A nanobody against a clostridial N-acetylmuramoyl-L-alanine amidase

The starting design is a 117-residue nanobody that lays CDR1 along a strand of its target, an N-acetylmuramoyl-L-alanine amidase from Clostridia, and rests CDR2 on a neighbouring helix. All structures and binding outcomes here are computed rather than measured.

Target sequence: MKRLYPRYIVIHHTAGFDVSALTINRYHAERGFGITISSPRPLVAEYVRRGFKQVAGGVIVSIGYHYLIRADGTIEKGRPEFSQGAHCKAQNMNFRSIGVALTGNFDSRDNPRGAKGHMVPTSEQMAALRELVFYLMEVYQISSDQVIGHKSVKNAATSCPGNRFEFKV

Starting design: QLQLVESGGGLVQAGGSMRLSCAASGFTFVLYYGWHRQAPGKQRELVAKIYARSTYYDDSVKGRFTISRDNTKNTVYLQMNSLKVEDTAVYYCAALVRKNGGTEEYWGQGTQVTVSS

Predicted complex (target, then binder):
Amino acid sequence: MKRLYPRYIVIHHTAGFDVSALTINRYHAERGFGITISSPRPLVAEYVRRGFKQVAGGVIVSIGYHYLIRADGTIEKGRPEFSQGAHCKAQNMNFRSIGVALTGNFDSRDNPRGAKGHMVPTSEQMAALRELVFYLMEVYQISSDQVIGHKSVKNAATSCPGNRFEFKV
Amino acid sequence: QLQLVESGGGLVQAGGSMRLSCAASGFTFVLYYGWHRQAPGKQRELVAKIYARSTYYDDSVKGRFTISRDNTKNTVYLQMNSLKVEDTAVYYCAALVRKNGGTEEYWGQGTQVTVSS
């Protein structure tokens, strides 16, 4: 069976503190983003080991991003890449993009003094983002004009990933 | 934490084939995988590495060995064809990740490959 093939990379901020993918998973579970992953069995076992909710026949994964980049530049795995995201409904991006989120809140209006997370991407986060984006561009043959911030997706109606975030491929 | 476990080694006749596997576990995404080998009394040497679709092979194995990865299974493979006695070594899987403010390298325990003439 042919796998879903992403055409875009959509970049987000979490708009919050530096927390793990498992913590983001709990937040997104409360929003109803959960899906059941039933195969391959080694992947299911790994998610269960990571603390994701086990159910009959699989594991529930609620984090809507495929990747999370922590403040120290650690790249954590989120939603499986073969699965539809829950990070951008506009332009059907959940069906045709890899969602990559940086922890932090890079919007100057929402987070003017850092009360909602670190205000600017760290140098470690930007280095990790560049390496991950180039990796994903090669894997999925995504061109530089298909690597976009969430707010640049037509009709997304969001400030994500914030005005303090700047990234060029 | 990231863990790597190799499998697939053993005894094989010269001219034969063998496939090594390395399963990775943990939260951290792996950017690069590599296969290294160490023959008795020799230094460990890079055999092959993979980044996304880009591959590198040592000249001694070019055309005979193929590295590949399956991110769905979180696994990297080394297909070894036309094996020679000089390919006898312990084969190690390696992963390079971004973690803890820098770059960290992780290694498996190794798997023995013995090629008999």

Numbering is sequential along each chain and follows no antibody scheme. Binder Phe27 and Phe29 pair their backbones with target Lys77 and Ile75, and the Phe29 ring sits in a largely hydrophobic pocket. On the helix, target Tyr135 meets CDR1, CDR2 and the framework, while target Glu131 and Glu138 offer polar contacts.

Q: In trial 1, binder Arg53 lies against target Glu138 and Val139. Does R53Y improve or worsen binding?

A: It greatly worsens predicted binding. No reliable pose emerges; losing the positive charge beside Glu138 may matter.

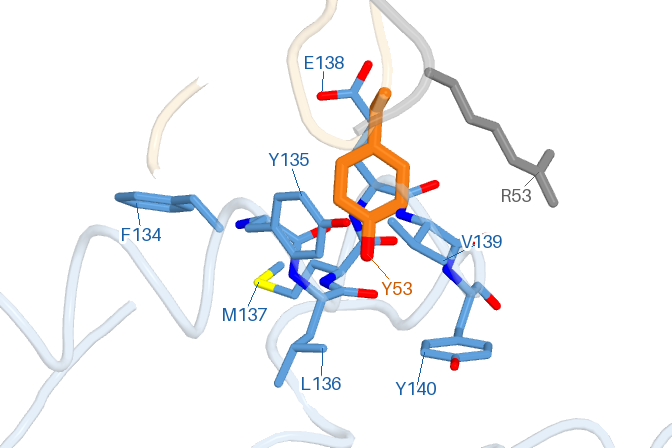
R53Y overlaid on the earlier pose near target Glu138 and Val139, with the old side chain gray, the new one orange and target residues blue. Here and below, any dashes link polar atoms that lie close in one sampled model; the text goes by what most predictions agree on, which may be fewer bonds.

Q: In trial 2, binder Ala52 touches target Tyr135 and Glu138. Does A52Y leave binding intact?

A: No, predicted binding is severely impaired. The binder's placement becomes uncertain, perhaps because a ring cannot fit so close to the helix.

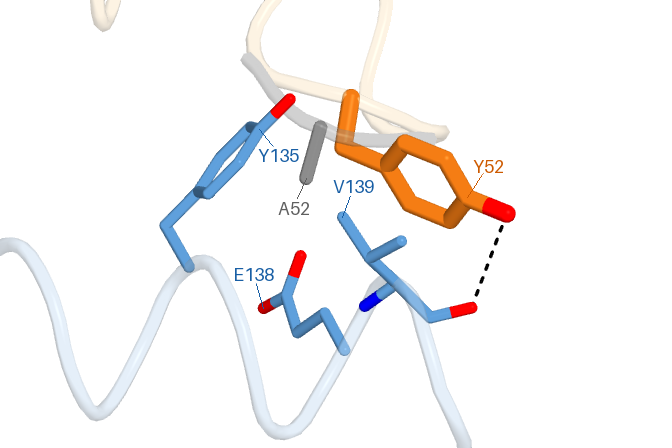
A52Y beside target Tyr135, Glu138 and Val139.

Q: Trial 3 combines F29H, R53K, R98K and G101Y. Binder Phe29 fills the pocket, Arg53 touches the helix, Arg98 forms a salt bridge with target Glu131, and Gly101 pairs backbones with target Asp72. Stronger binder, weaker binder, or no change?

A: A much weaker binder is predicted. There is no dependable pose, and the blame cannot be divided among the substitutions.

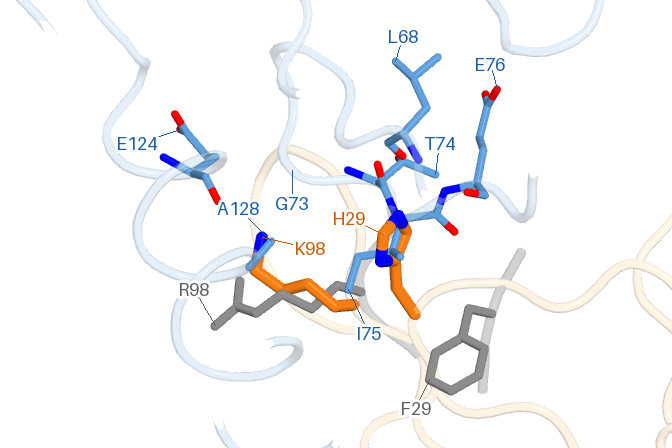
R98K and F29H overlaid on the earlier pose near target Ile75 and Ala128.

Q: In trial 4, the ring of binder Phe27 leans on target Arg50. Would you expect F27H to help engagement?

A: Yes, it is predicted to help, and it is carried forward. His27 keeps the Arg50 contact and the backbone bond and adds target Glu76, although binder Leu31 leaves target Tyr135. A smaller, polar ring probably suits these charged neighbours.

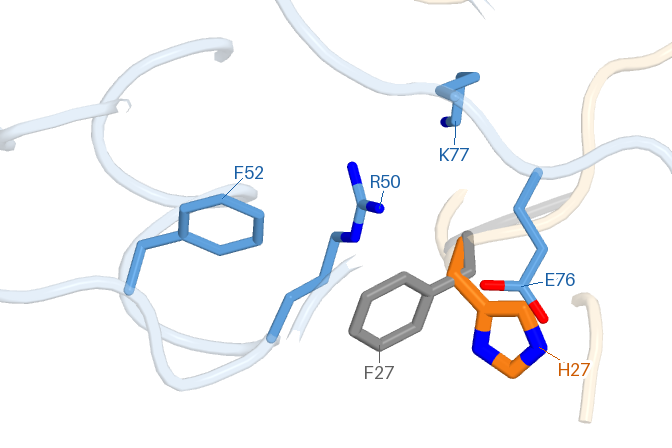
F27H among target Arg50, Glu76 and Lys77.

Q: Trial 5 returns to binder Ala52, against target Tyr135 and Glu138. How would you characterise the effect of A52V?

A: Very unfavourable: modelled binding suffers. Val52 reaches target Val139, but binder Arg53 and Ser54 lose their hold on Glu138. The branched side chain seems to push its neighbours off the helix.

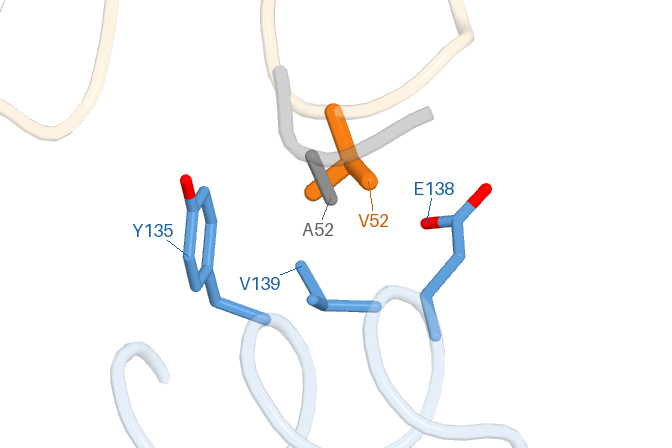
A52V beside target Tyr135, Glu138 and Val139.

Q: In trial 6, binder Glu104 in CDR3 has no lasting contact with the target. Does E104S improve or worsen binding?

A: It improves predicted binding and joins F27H in the best design so far. Ser104 makes no steady contact either. Elsewhere, binder His27 trades target Glu76 for a hydrogen bond to Arg50, but the contacts do not clearly explain the gain. Shedding a negative charge may help against this acidic site.

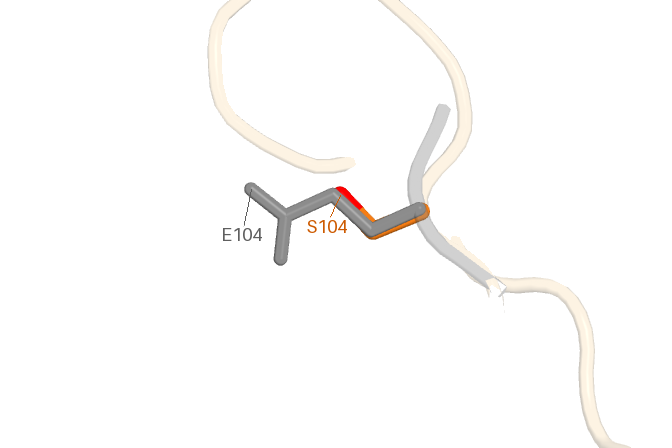
E104S, with no target residue close enough to draw.

Q: Trial 7 alters binder His27 by target Arg50, Phe29 in the pocket, Leu31 on target Glu131 and Tyr135, and Lys99 at the interface's edge. Do H27R, F29M, L31V and K99L together leave binding intact?

A: No, predicted binding falls sharply, and no convincing pose remains. Repulsion from Arg50 and loss of the pocket's ring are both plausible causes.

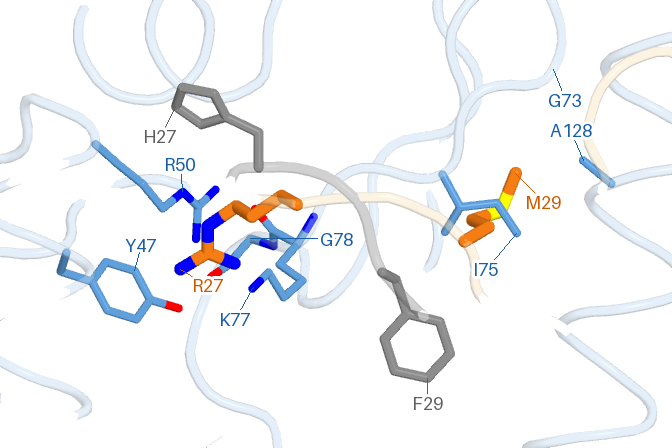
F29M and H27R overlaid on the earlier pose near target Arg50, Ile75 and Lys77.

Q: In trial 8, binder Thr28 only grazes the target strand from Thr74 to Lys77. Where does T28Y belong: stronger binder, weaker binder, or no change?

A: Weaker binder, by prediction. Tyr28 settles against Thr74 and CDR3 gains backbone hydrogen bonds, but binder His27 loses its bond to target Arg50, and binder Phe29 loses target Lys77. The added bulk may shift CDR1 from a better fit.

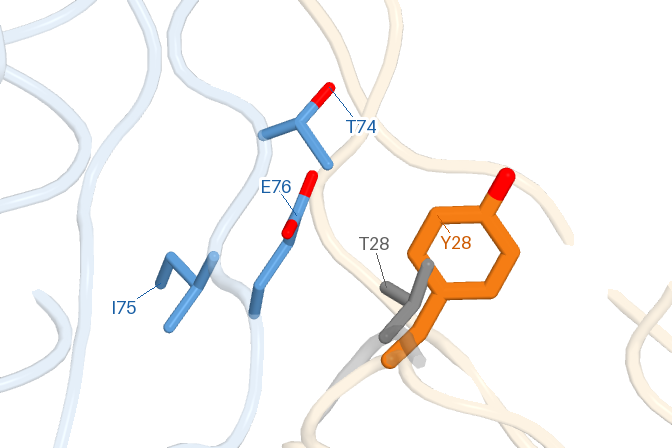
T28Y beside target Thr74, Ile75 and Glu76.

Q: In trial 9, binder Lys99 in CDR3 brushes target Asp72 and Thr74. Would you expect K99S to help?

A: No, predicted engagement seems unaffected, and the substitution is set aside. Ser99 rests on Thr74, while binder His27 trades its hydrogen bond to target Arg50 for contact with Glu76. The lysine apparently contributes little.

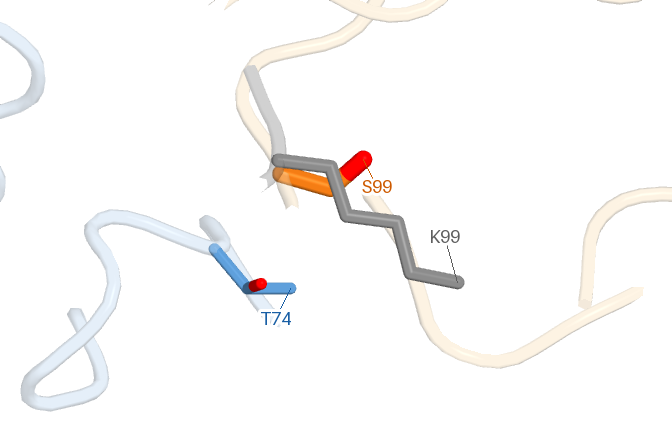
K99S beside target Thr74.

Q: In trial 10, binder Phe29 nestles among target Tyr67, Ile75, Lys77, Leu132 and Tyr135. What is the effect of F29Y?

A: Strongly unfavourable for predicted binding. Tyr29 gains a hydrogen bond to Tyr135 but loses Leu132, and the binder's Asn74 loses its bond to target Lys77. Accommodating a hydroxyl in this greasy pocket probably costs more than the new bond repays.

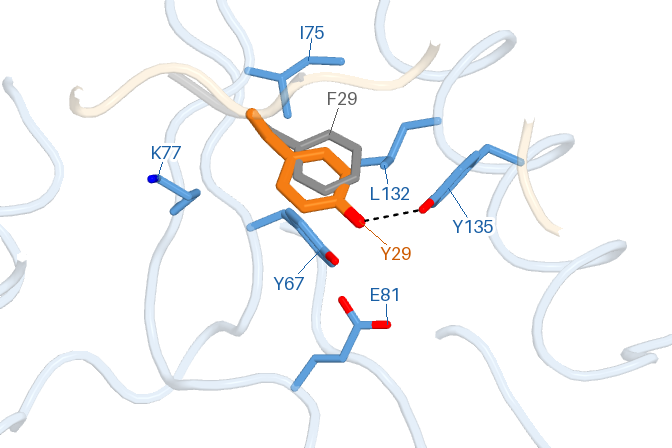
F29Y among target Tyr67, Ile75, Leu132 and Tyr135.

Q: Trial 11 combines G26N, A52M, R98L and N100E. The backbone of binder Gly26 bonds to target Glu46 and Lys77, binder Ala52 and Arg98 meet the helix, and binder Asn100 skims target Asp72 and Thr74. Does the set improve or worsen binding?

A: It worsens predicted binding greatly, leaving no trustworthy pose. Crowding at position 52, the lost salt bridge and a new acid near Asp72 could each contribute.

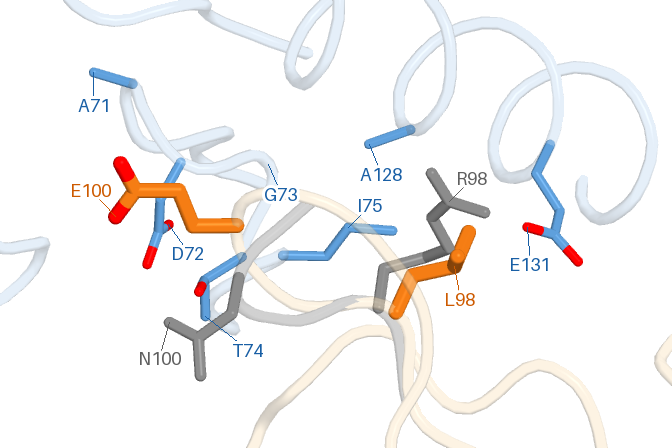
R98L and N100E overlaid on the earlier pose near target Asp72, Thr74 and Glu131.

Q: Trial 12 again replaces binder Phe29, in the pocket by target Ile75 and Leu132. Does F29H alone leave binding intact?

A: No, modelled binding is badly impaired, and the pose is uncertain. Histidine is probably too small and polar for the pocket, which could also account for trial 3.

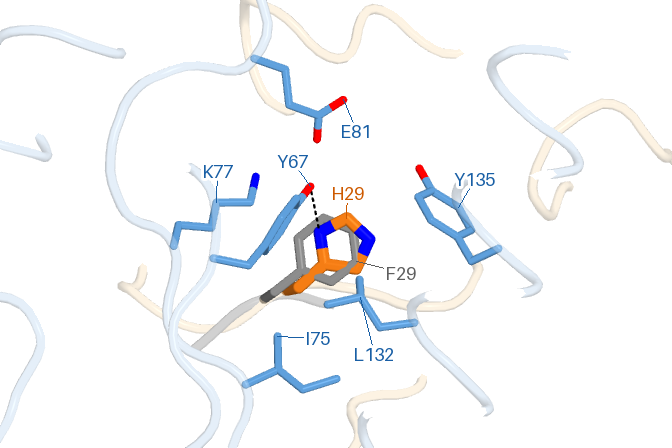
F29H among target Tyr67, Ile75, Leu132 and Tyr135.

Q: Trial 13 makes F29D at that same pocket position. Stronger binder, weaker binder, or no change?

A: A far weaker binder is predicted, with no settled pose. Aspartate removes the ring and brings a charge that is likely costly to bury.

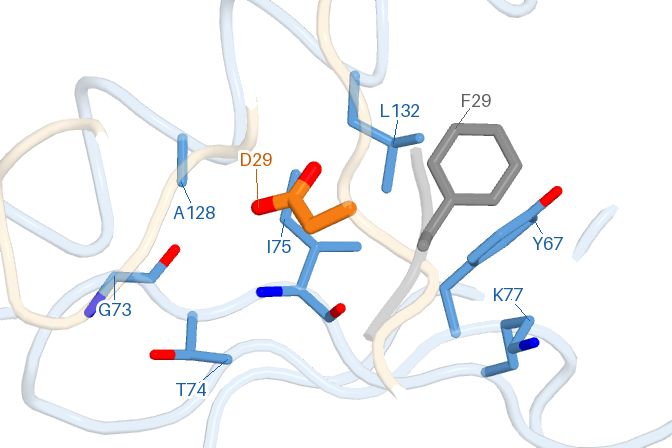
F29D overlaid on the earlier pose near target Tyr67, Ile75 and Leu132.

Q: Trial 14 combines Y51F, S54R, L96R and K99S. Binder Tyr51 hydrogen-bonds to the backbone of target Glu131 and Tyr135, and binder Ser54 to target Glu138; binder Leu96 and Lys99 make little or no contact. Would you expect the set to help?

A: Yes, it is predicted to help, and all four are carried forward. Phe51 lies on target Phe134 and Tyr135, while Arg54 touches Phe134 and forms a salt bridge with Glu138. Arg96 just reaches target Glu131, which gains a hydrogen bond from binder Tyr32. Wider hydrophobic contact and complementary charge are likely reasons, though no single substitution can take the credit.

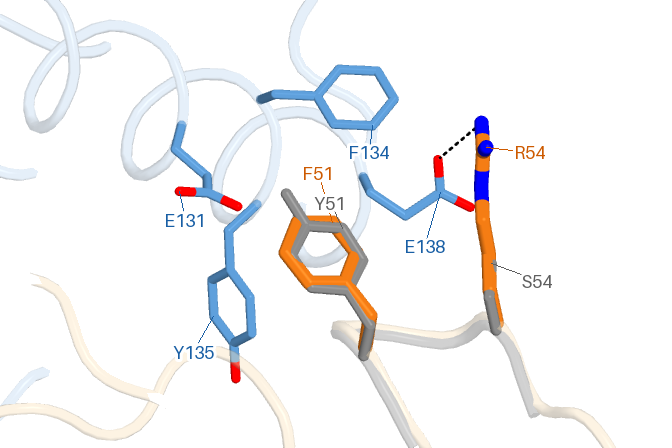
Y51F and S54R beside target Glu131, Phe134, Tyr135 and Glu138.

Q: In trial 15, binder Tyr32 and Arg98 hold target Glu131, binder Phe51 covers target Phe134 and Tyr135, and binder Gly101 bonds to target Asp72. How would you characterise Y32S, F51I, R98Q and G101P together?

A: Very unfavourable: computed binding suffers. The binder sits differently, with Gln98 against target Tyr67, Ile75 and Lys77, and Pro101 on target Arg50. Glutamine cannot keep the salt bridge and proline restricts the backbone; either might unseat CDR3.

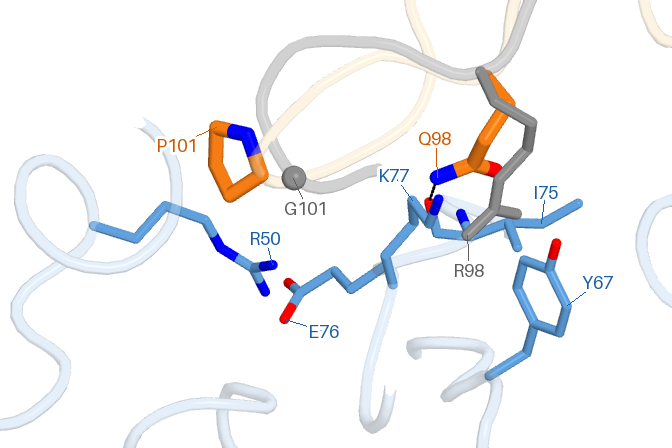
R98Q and G101P near target Arg50, Tyr67 and Ile75, with the old binder overlaid on the new pose.

Q: In trial 16, binder Ala52 now touches only target Tyr135. Does A52L improve or worsen binding?

A: It makes predicted binding much worse. Leu52 keeps that contact, but binder Phe29, Leu31 and Tyr32 lose target Lys77, Tyr135 and Glu131, respectively. Extra bulk here seems to disturb CDR1 as well.

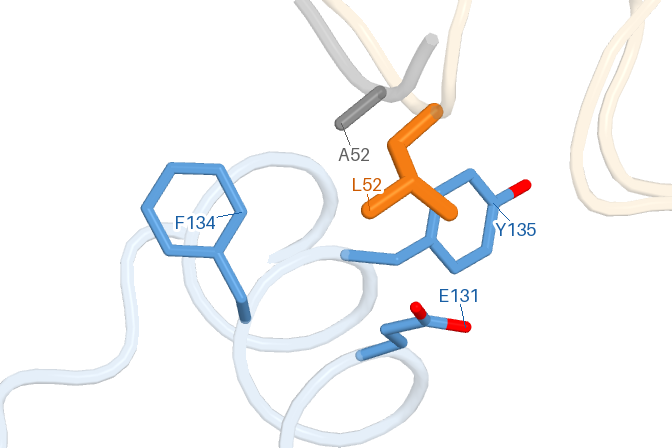
A52L near target Glu131, Phe134 and Tyr135, with the old binder overlaid on the new pose.

Q: In trial 17, binder His27 touches target Arg50 and Glu76, binder Leu31 and Ala52 share target Tyr135, and binder Arg96 grazes target Glu131. Do H27L, L31F, A52L and R96Y leave binding intact?

A: No, predicted binding drops steeply. Leu27 meets target Glu46, Tyr47 and Arg50, but Phe31 retains only Glu131, and binder Gly26 and Phe29 lose target Lys77. A52L, harmful alone, may be explanation enough.

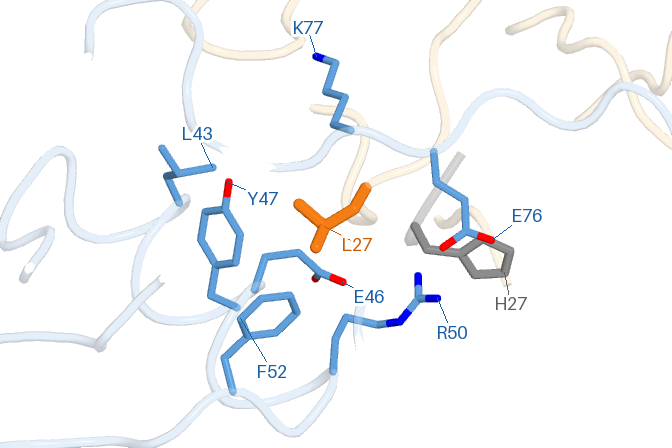
H27L among target Glu46, Tyr47, Arg50 and Lys77.

The best design overall comes from trial 14 and carries F27H, Y51F, S54R, L96R, K99S and E104S. Its interface is confidently modelled, and it is predicted to bind far better than the start.

Final design: QLQLVESGGGLVQAGGSMRLSCAASGHTFVLYYGWHRQAPGKQRELVAKIFARRTYYDDSVKGRFTISRDNTKNTVYLQMNSLKVEDTAVYYCAARVRSNGGTSEYWGQGTQVTVSS

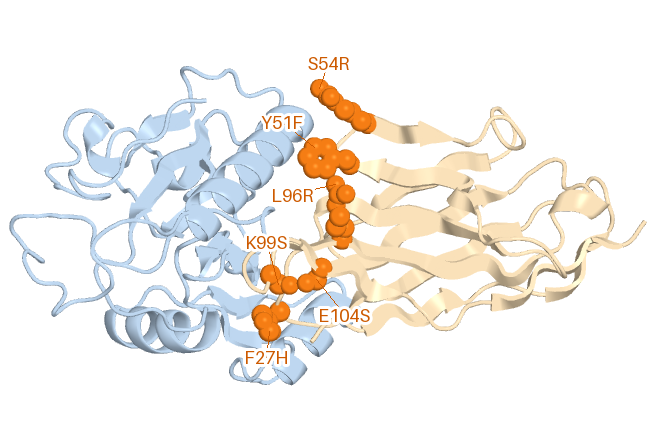
The final complex, with the target pale blue, the binder pale orange and the side chains that differ from the start as orange spheres.

For this target, the predictions favour a binder whose CDR1 pairs with the strand, with phenylalanine at 29 in the pocket and histidine at 27 beside target Arg50. They favour tiny alanine at 52 against target Tyr135. Phenylalanine at 51 and arginines at 54 and 98 suit the helix's aromatic and acidic residues, though that evidence comes from combined substitutions. Arginine is preferred to tyrosine at 53, and serine to glutamate at 104. The predictions discourage polar groups at 29, anything larger than alanine at 52 and a bulky ring at 28, even where these add contacts of their own.